# Reading a minibinder interface on an ImmA/IrrE metallo-endopeptidase

The target is a bacterial ImmA/IrrE family metallo-endopeptidase, or possibly one domain of it: MFANPLTERLADFICGIGIDVRPAHLPDATFLPGLRISDGVIFVDEEKLAHPGDLLHEAGHLAVTDPSMRNTPELATPSDGDEIAAIAWSYAAAKHLDIDPAIVFHEHGYRGSSKALVADFDAERTFGQPLLQYYGMTFEKRQAAENGVPPFPFMVRWLR

The starting design is a 64-residue minibinder: RRYKVRVKIGQDSPEESLYLVVLEAIDADDDNPANWKVVAASYAESAEEIADFLAEQIDKLARR

Computed backbone of the complex, before any changes:
């Protein structure tokens, strides 16, 4: 599907959890270079994709969107809560794939402080994790132990 | 800006001291229930922590 091995690996994961990813030509400017969501599909212009990790962030937005709203022609503007949940989701995806989370939280894209975000997640002081748990997608340590699964960043469910 | 807010507080087991607290908001004039948005969520271990979280987050909304 894609020439870049990292991009192909990310796309394979995202397709495997049930989100449609397609190569495309995107002539218009986009918020994240080389990426556009439409009708529940992530369209990727590989020539314009500056940061392959942005693919996980866009997948995170779809993943935490209510399923009834996921396939709309244009995804609604995310709330602060939706943004925080997508960030936590993309961190969990990076850990699942054994990818350096800095690839997703690059210096250019996240309030200019990607190191602080990675450090917060590594120290288990995550600000988006409670929301993923509210959506039934993961558990903190106490609930994970009760359910016999690893805690966040382990995901019992990748789609809300 | 004026909002309606609602709070969901859940506990996975009556023997657990850990609560999951979710604050949702919708524009005051918006009658469509599908338009409620999650603003913030937190874990809490006591009623005091729940109250502190809600006070902080509701104050943030009121300043928008």
């Amino acid at each position: 599907m894609f020439a870049n091995p990292l991009t192909e690996r990310l796309a394979d994961f995202i397709c495997g959890i049930g989100i449609d990813v397609r190569p495309a030509h995107l002539p218009d400017a986009t918020f994240l270079p080389g990426l556009r969501i439409s009708d529940g599909v992530i369209f990727v212009d590989e020539e314009k994709l500056a940061h392959p990790g942005d693919l996980l962030h866009e997948a995170g937005h779809l993943a935490v969107t209510d399923p009834s709203m996921r396939n709309t022609p244009e995804l609604a503007t995310p709330s602060d809560g939706d943004e925080i949940a997508a960030i936590a989701w993309s961190y969990a995806a990076a850990k699942h794939l054994d990818i350096d989370p800095a690839i997703v939280f690059h210096e250019h894209g996240y309030r200019g402080s990607s190191k602080a975000l990675v450090a917060d997640f590594d120290a288990e002081r995550t600000f988006g994790q409670p929301l993923l748990q509210y959506y039934g997608m993961t558990f903190e340590k106490r609930q994970a132990a009760e359910n016999g699964v690893p805690p966040f960043p382990f995901m019992v469910r990748w789609l809300r | 800006r004026r909002y309606k807010v609602r709070v969901k507080i859940g506990q996975d087991s009556p023997e657990e001291s850990l609560y999951l607290v979710v604050l949702e908001a919708i524009d005051a004039d918006d009658d469509n229930p599908a338009n409620w948005k999650v603003v913030a969520a937190s874990y809490a271990e006591s009623a005091e922590e729940i109250a502190d979280f809600l006070a902080e987050q509701i104050d943030k909304l009121a300043r928008r």

The site on the target is largely helical. One part runs from S79 to I84. The other, from T126 to Q143, mixes nonpolar and aromatic residues (P130, L131, Y134, Y135) with polar and charged ones (Q129, Q133, E140, R142, Q143).

All structures and outcomes here are computed predictions about the interface, and none is measured. Each candidate carries one or more binder mutations made on the parent sequence, meaning the best design so far.

## The binder's strands and the target's helices

The first candidate is S17D/A41M, changing a loop and strand 3. The starting design cannot be placed reliably on the target, so neither residue has known contacts. S17D/A41M leaves the design a weaker predicted binder. Its placement is also uncertain, so contacts cannot explain the result, and the parent sequence stays.

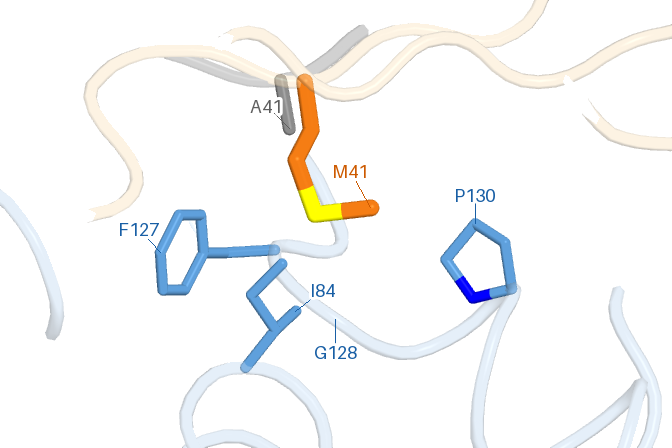
A41M near target I84, F127, G128 and P130, with the old binder laid onto the new pose, the old side chain gray, the new one orange and target residues blue. These views use one predicted model apiece and draw its polar contacts as dashes; some don't hold up in repeat predictions, and the text doesn't count them.

V38P changes a strand 3 valine, again without assignable contacts. The substitution enhances predicted affinity and enters the parent sequence. The binder now has a defined pose, in which P38 rests against target L131 and makes a backbone hydrogen bond to target S79. Proline restricts backbone motion and may hold this segment in a shape that suits the site.

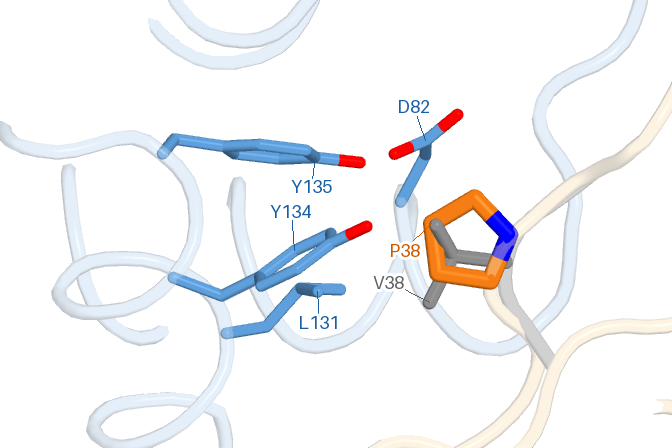
V38P with target D82, L131, Y134 and Y135.

K8F/V22I alters residues on strands 1 and 2 that both lie against target Y134, with K8 also hydrogen bonding to it. It would seem that the pair leaves modelled affinity lower, and it is dropped. The pose becomes uncertain. Added bulk may crowd the tyrosine, though neither mutation can be blamed alone.

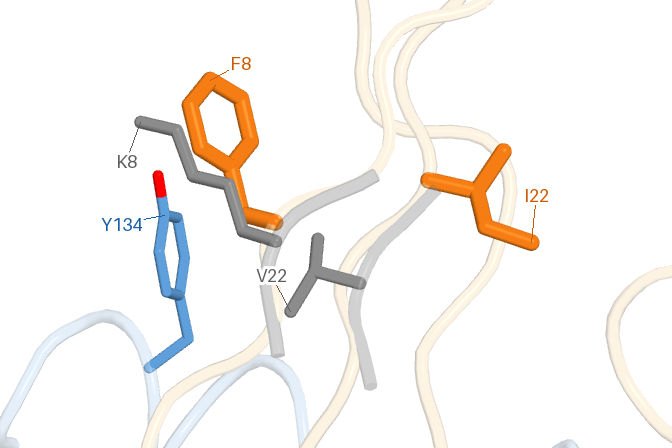
K8F/V22I around target Y134.

## Two ends of the site, near target Q143 and G81

In the parent sequence, loop residue D12 contacts target Q143 and makes a backbone hydrogen bond to it, while V39 on strand 3 only grazes target D80 and G81. Set against that parent, D12L/V39Q is predicted to be far stronger, and both mutations are carried forward.

L12 keeps the Q143 contacts and adds packing against target E140, and Q39 forms a backbone-to-backbone hydrogen bond with target G81. Binder E16 now packs against target R142 and takes over its salt bridge from binder E45, while binder L18 leaves E140. Removing a negative charge near E140 could help, as could the new backbone bond, but their shares cannot be separated here.

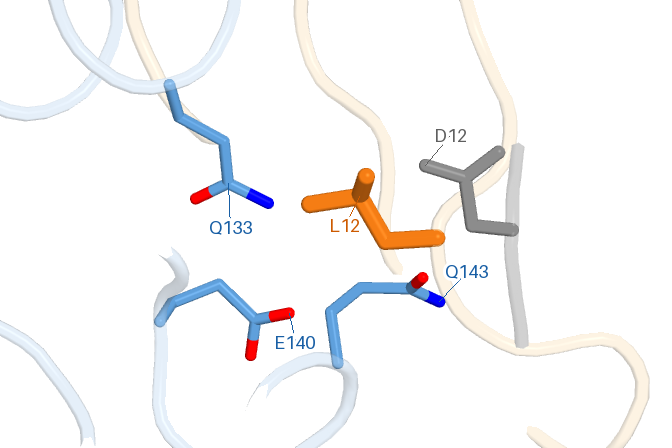
D12L with target Q133, E140 and Q143.

S13W/L18H changes two loop residues: S13 brushes target R142 and Q143, and L18 leans on R142. This pair weakens computed binding and is set aside. W13 packs against target E140 and R142 and hydrogen bonds to E140, but H18 finds no lasting partner, and binder L12 and E16 lose their packing. The tryptophan may gain its contacts at its neighbors' expense.

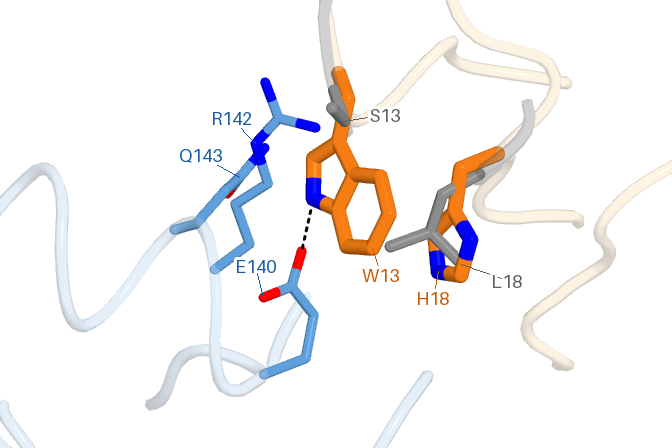
S13W/L18H with target E140, R142 and Q143.

P38Q replaces the proline that sits against target L131 and Y135 and bonds through its backbone to target S79. It seems that this variant binds far less strongly than the parent sequence in the model, so P38 stays. The pose shifts, Q38 only skims target E83 and G109, and binder E16 loses its hold on target R142. Proline outperforms both valine and glutamine, suggesting that its rigid ring helps seat the whole binder.

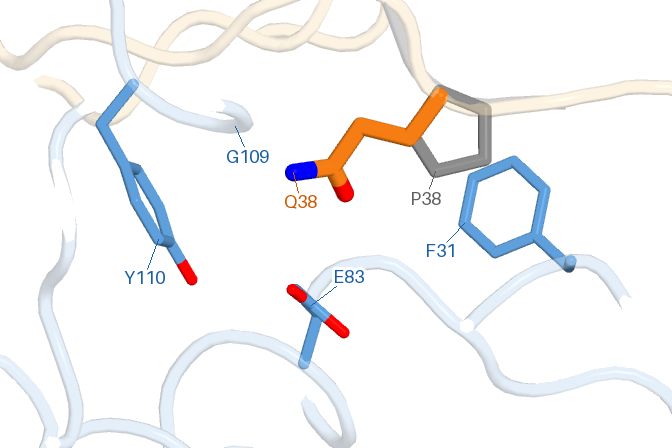
P38Q with target F31, E83, G109 and Y110, the old binder laid onto the new pose.

E16D shortens the loop glutamate that packs against target R142 and forms a salt bridge with it. The mutation leaves an equally good predicted binder and is not adopted. D16 keeps the bridge without the packing, while binder L18 regains target E140 and binder E45 regains its bridge to R142. Charge may matter more here than length.

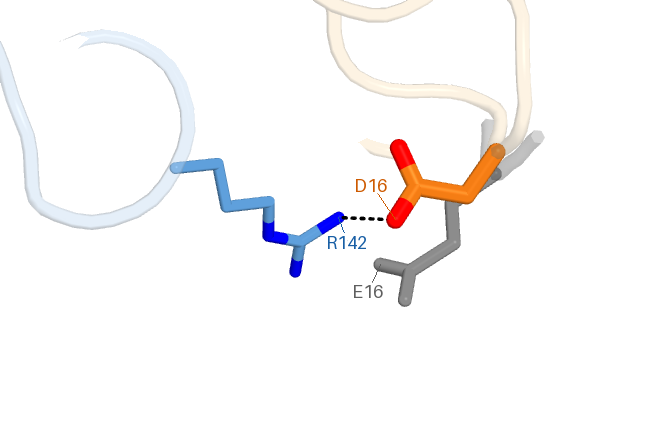
E16D beside target R142.

L12T replaces the leucine lying against target E140 and Q143. The substitution reduces expected affinity, so L12 remains. T12 keeps the backbone bond to Q143 and hydrogen bonds to E140. Binder S13, L18 and E45 also gain contacts with target E146, E140 and R142, respectively. These additions apparently fail to replace leucine's packing, perhaps because exposed polar groups must give up bonds to water before they can bond to each other.

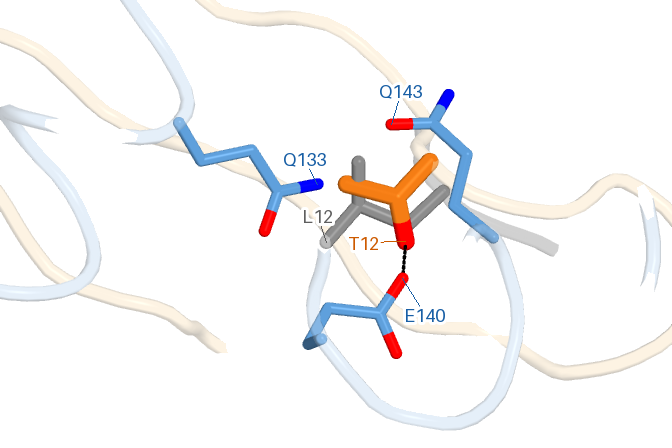
L12T with target Q133, E140 and Q143.

## The strands facing target Y134 and P130

K8V removes the strand 1 lysine that both touches and hydrogen bonds to target Y134. It would seem that K8V leaves predicted affinity where it was, and the parent sequence keeps K8. Valine preserves the packing alone, which suggests that this hydrogen bond is dispensable.

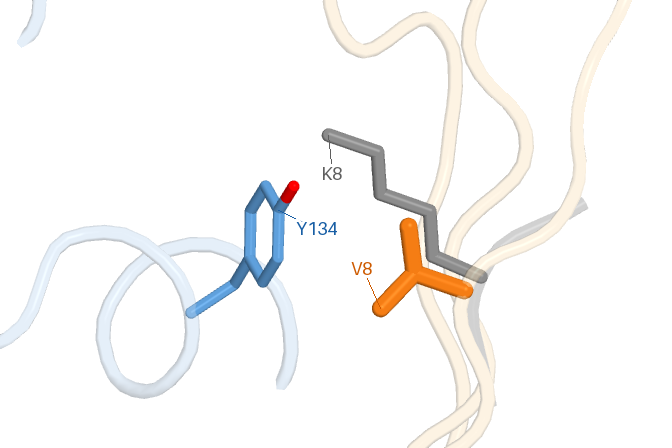
K8V beside target Y134.

V22K puts a lysine on strand 2, where valine meets the same target tyrosine. Compared with the parent sequence, it is computed to be far weaker and is discarded. K22 still contacts Y134, so the contacts alone do not explain the loss. One plausible cost is shielding a charged group from water.

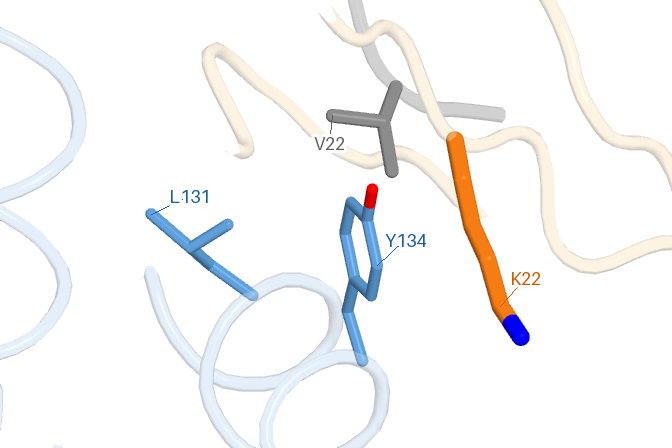
V22K with target L131 and Y134.

Y43K replaces a strand 3 tyrosine that spreads across target T126, Q129, P130, Q133 and E140, hydrogen bonding to both glutamines. This mutation greatly weakens predicted binding and is not kept. No reliable pose remains. A flexible lysine probably cannot reproduce the broad, flat surface and polar tip of tyrosine.

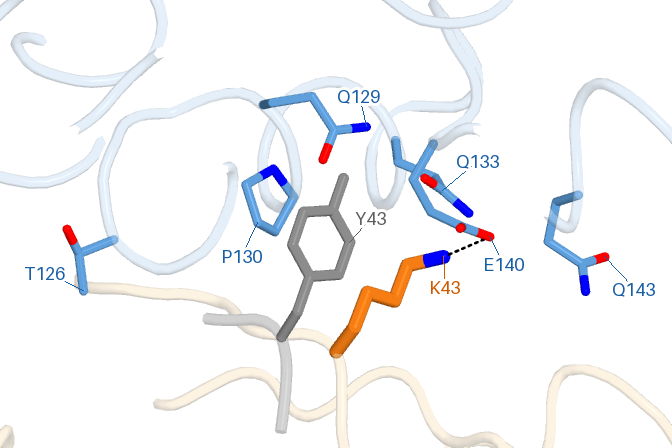
Y43K with target T126, Q129, P130, Q133, E140 and Q143.

S42V changes the adjacent serine, which makes only glancing contact with target P130. The variant seems to bind about as strongly as the parent sequence in the model, and S42 stays. V42 reaches target F127, but that extra packing apparently brings no net benefit.

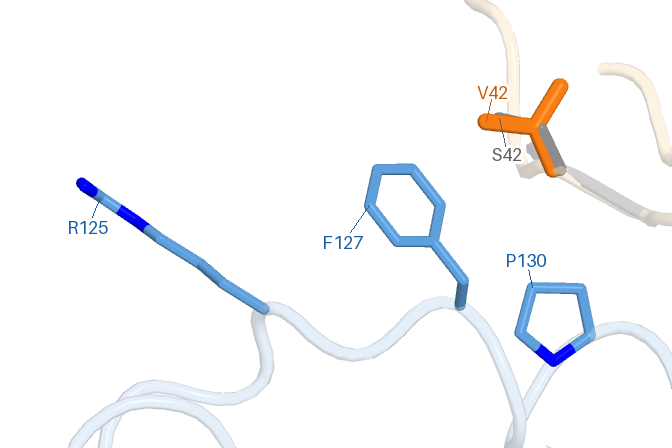
S42V with target R125, F127 and P130.

E24D/A41Y shortens a strand 2 glutamate that hydrogen bonds to target Y134 and enlarges a strand 3 alanine nestled against target P130 and L131. The pair leaves a far weaker predicted binder and is rejected. The binder can no longer be placed with confidence. Aspartate may fall short of Y134, or the new tyrosine may not fit. Crowding would also be consistent with the earlier A41M candidate, but position 41 is never changed alone.

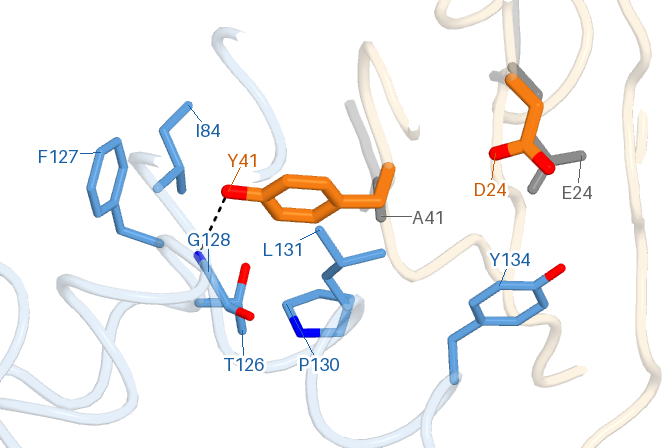
E24D/A41Y with target I84, T126, F127, G128, P130, L131 and Y134.

## Across the site, from target I84 to R142

A40N changes a strand 3 alanine that scarcely reaches target G81. The substitution enhances computed affinity and joins the parent sequence. N40 makes only faint contact with target I84 and L131, and binder P38 loses its packing against L131. These contacts offer no clear reason for the gain.

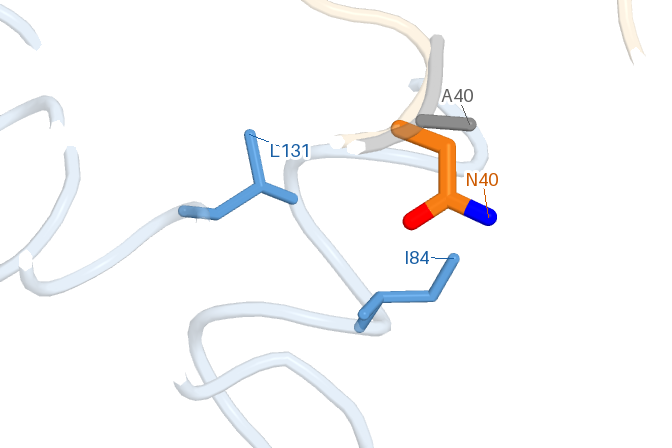
A40N with target I84 and L131.

E16D is now made on this parent sequence, where E16 still packs and pairs with target R142. It would seem to leave modelled affinity unchanged, and E16 is retained. D16 again keeps the salt bridge, this time without gains elsewhere, supporting the idea that either acid will serve.

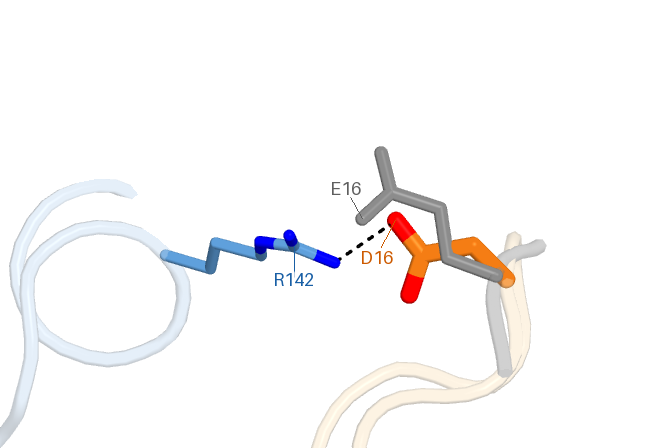
E16D and target R142.

V22I/N40L alters the valine against target Y134 and the asparagine lightly touching target I84 and L131. Relative to the parent sequence, this candidate is predicted to be far weaker and goes no further. I22 still meets Y134, L40 packs against I84, and binder P38 regains L131, but binder Y43 loses target T126. The nonpolar replacements may subtly disturb how the strands sit. V22I appears in two losing pairs, which makes it suspect without isolating its effect.

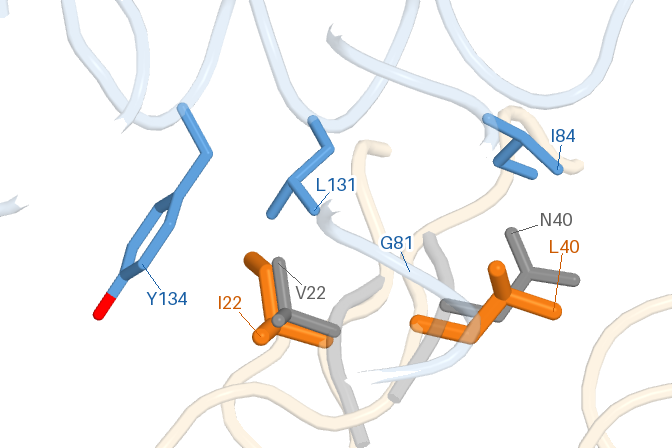
V22I/N40L with target G81, I84, L131 and Y134.

Y43W/R64W replaces the tyrosine bonded to target Q129 and Q133, along with the terminal arginine that forms a salt bridge with target D80. Together the mutations weaken expected binding, and neither is kept. W43 still packs against target Q129, P130 and E140 and bonds to Q133, but loses the Q129 bond and the packing against T126 and Q133. W64 has no stable contact. Binder L18 and E45 regain target E140 and R142, respectively, apparently too little to offset the losses at one or both mutated positions.

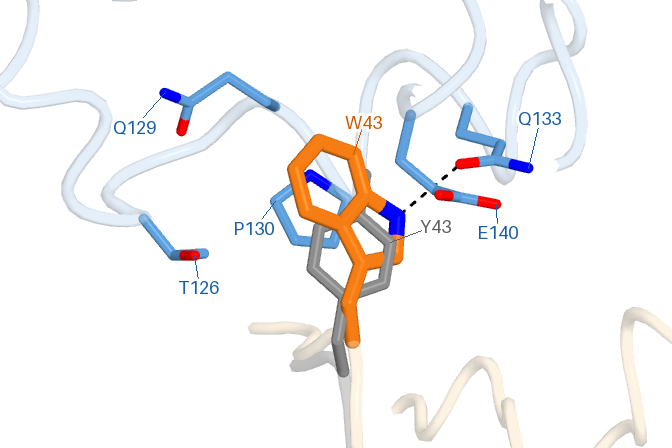
Y43W with target T126, Q129, P130, Q133 and E140.

## What this target wants from a binder

The best design overall carries D12L/V38P/V39Q/A40N. It has a confidently modelled interface and is predicted to bind far more strongly than the starting design.

Its sequence is: RRYKVRVKIGQLSPEESLYLVVLEAIDADDDNPANWKPQNASYAESAEEIADFLAEQIDKLARR

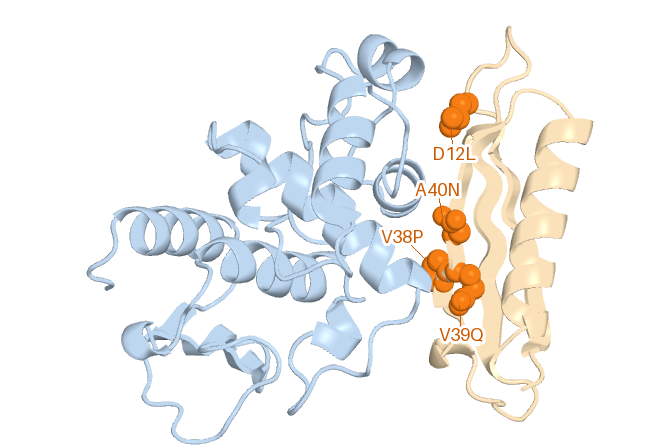
The whole final complex, with the target pale blue, the binder pale orange and side chains that differ from the start as orange spheres.

The predictions favor binder strands fitted closely against the target helix spanning Q129 to Y135. Tyrosine at binder position 43 supplies broad packing and hydrogen bonds to target Q129 and Q133. Binder L20, V22 and A41 provide a nonpolar surface for target P130, L131 and Y134. Binder K8 and E24 hydrogen bond to Y134, although valine does about as well at position 8.

On strand 3, the predictions favor proline at 38, which in the best design rests against target Y134 and Y135, and asparagine at 40. Binder Q39 bonds to the backbone of target G81, though its own contribution is untested. In the binder's loops, they favor leucine at 12 and accept either acid at 16, opposite target R142. The best design also retains L18 against that arginine and R64 paired with target D80.

The predictions disfavor lysine at binder positions 22 and 43, glutamine at 38 and threonine at 12. Added bulk at 8, 13, 22, 41 or 43 and leucine at 40 also call for caution, though that evidence comes only from paired mutations. Across the series, preserving the existing fit appears to matter more for predicted affinity than simply adding contacts.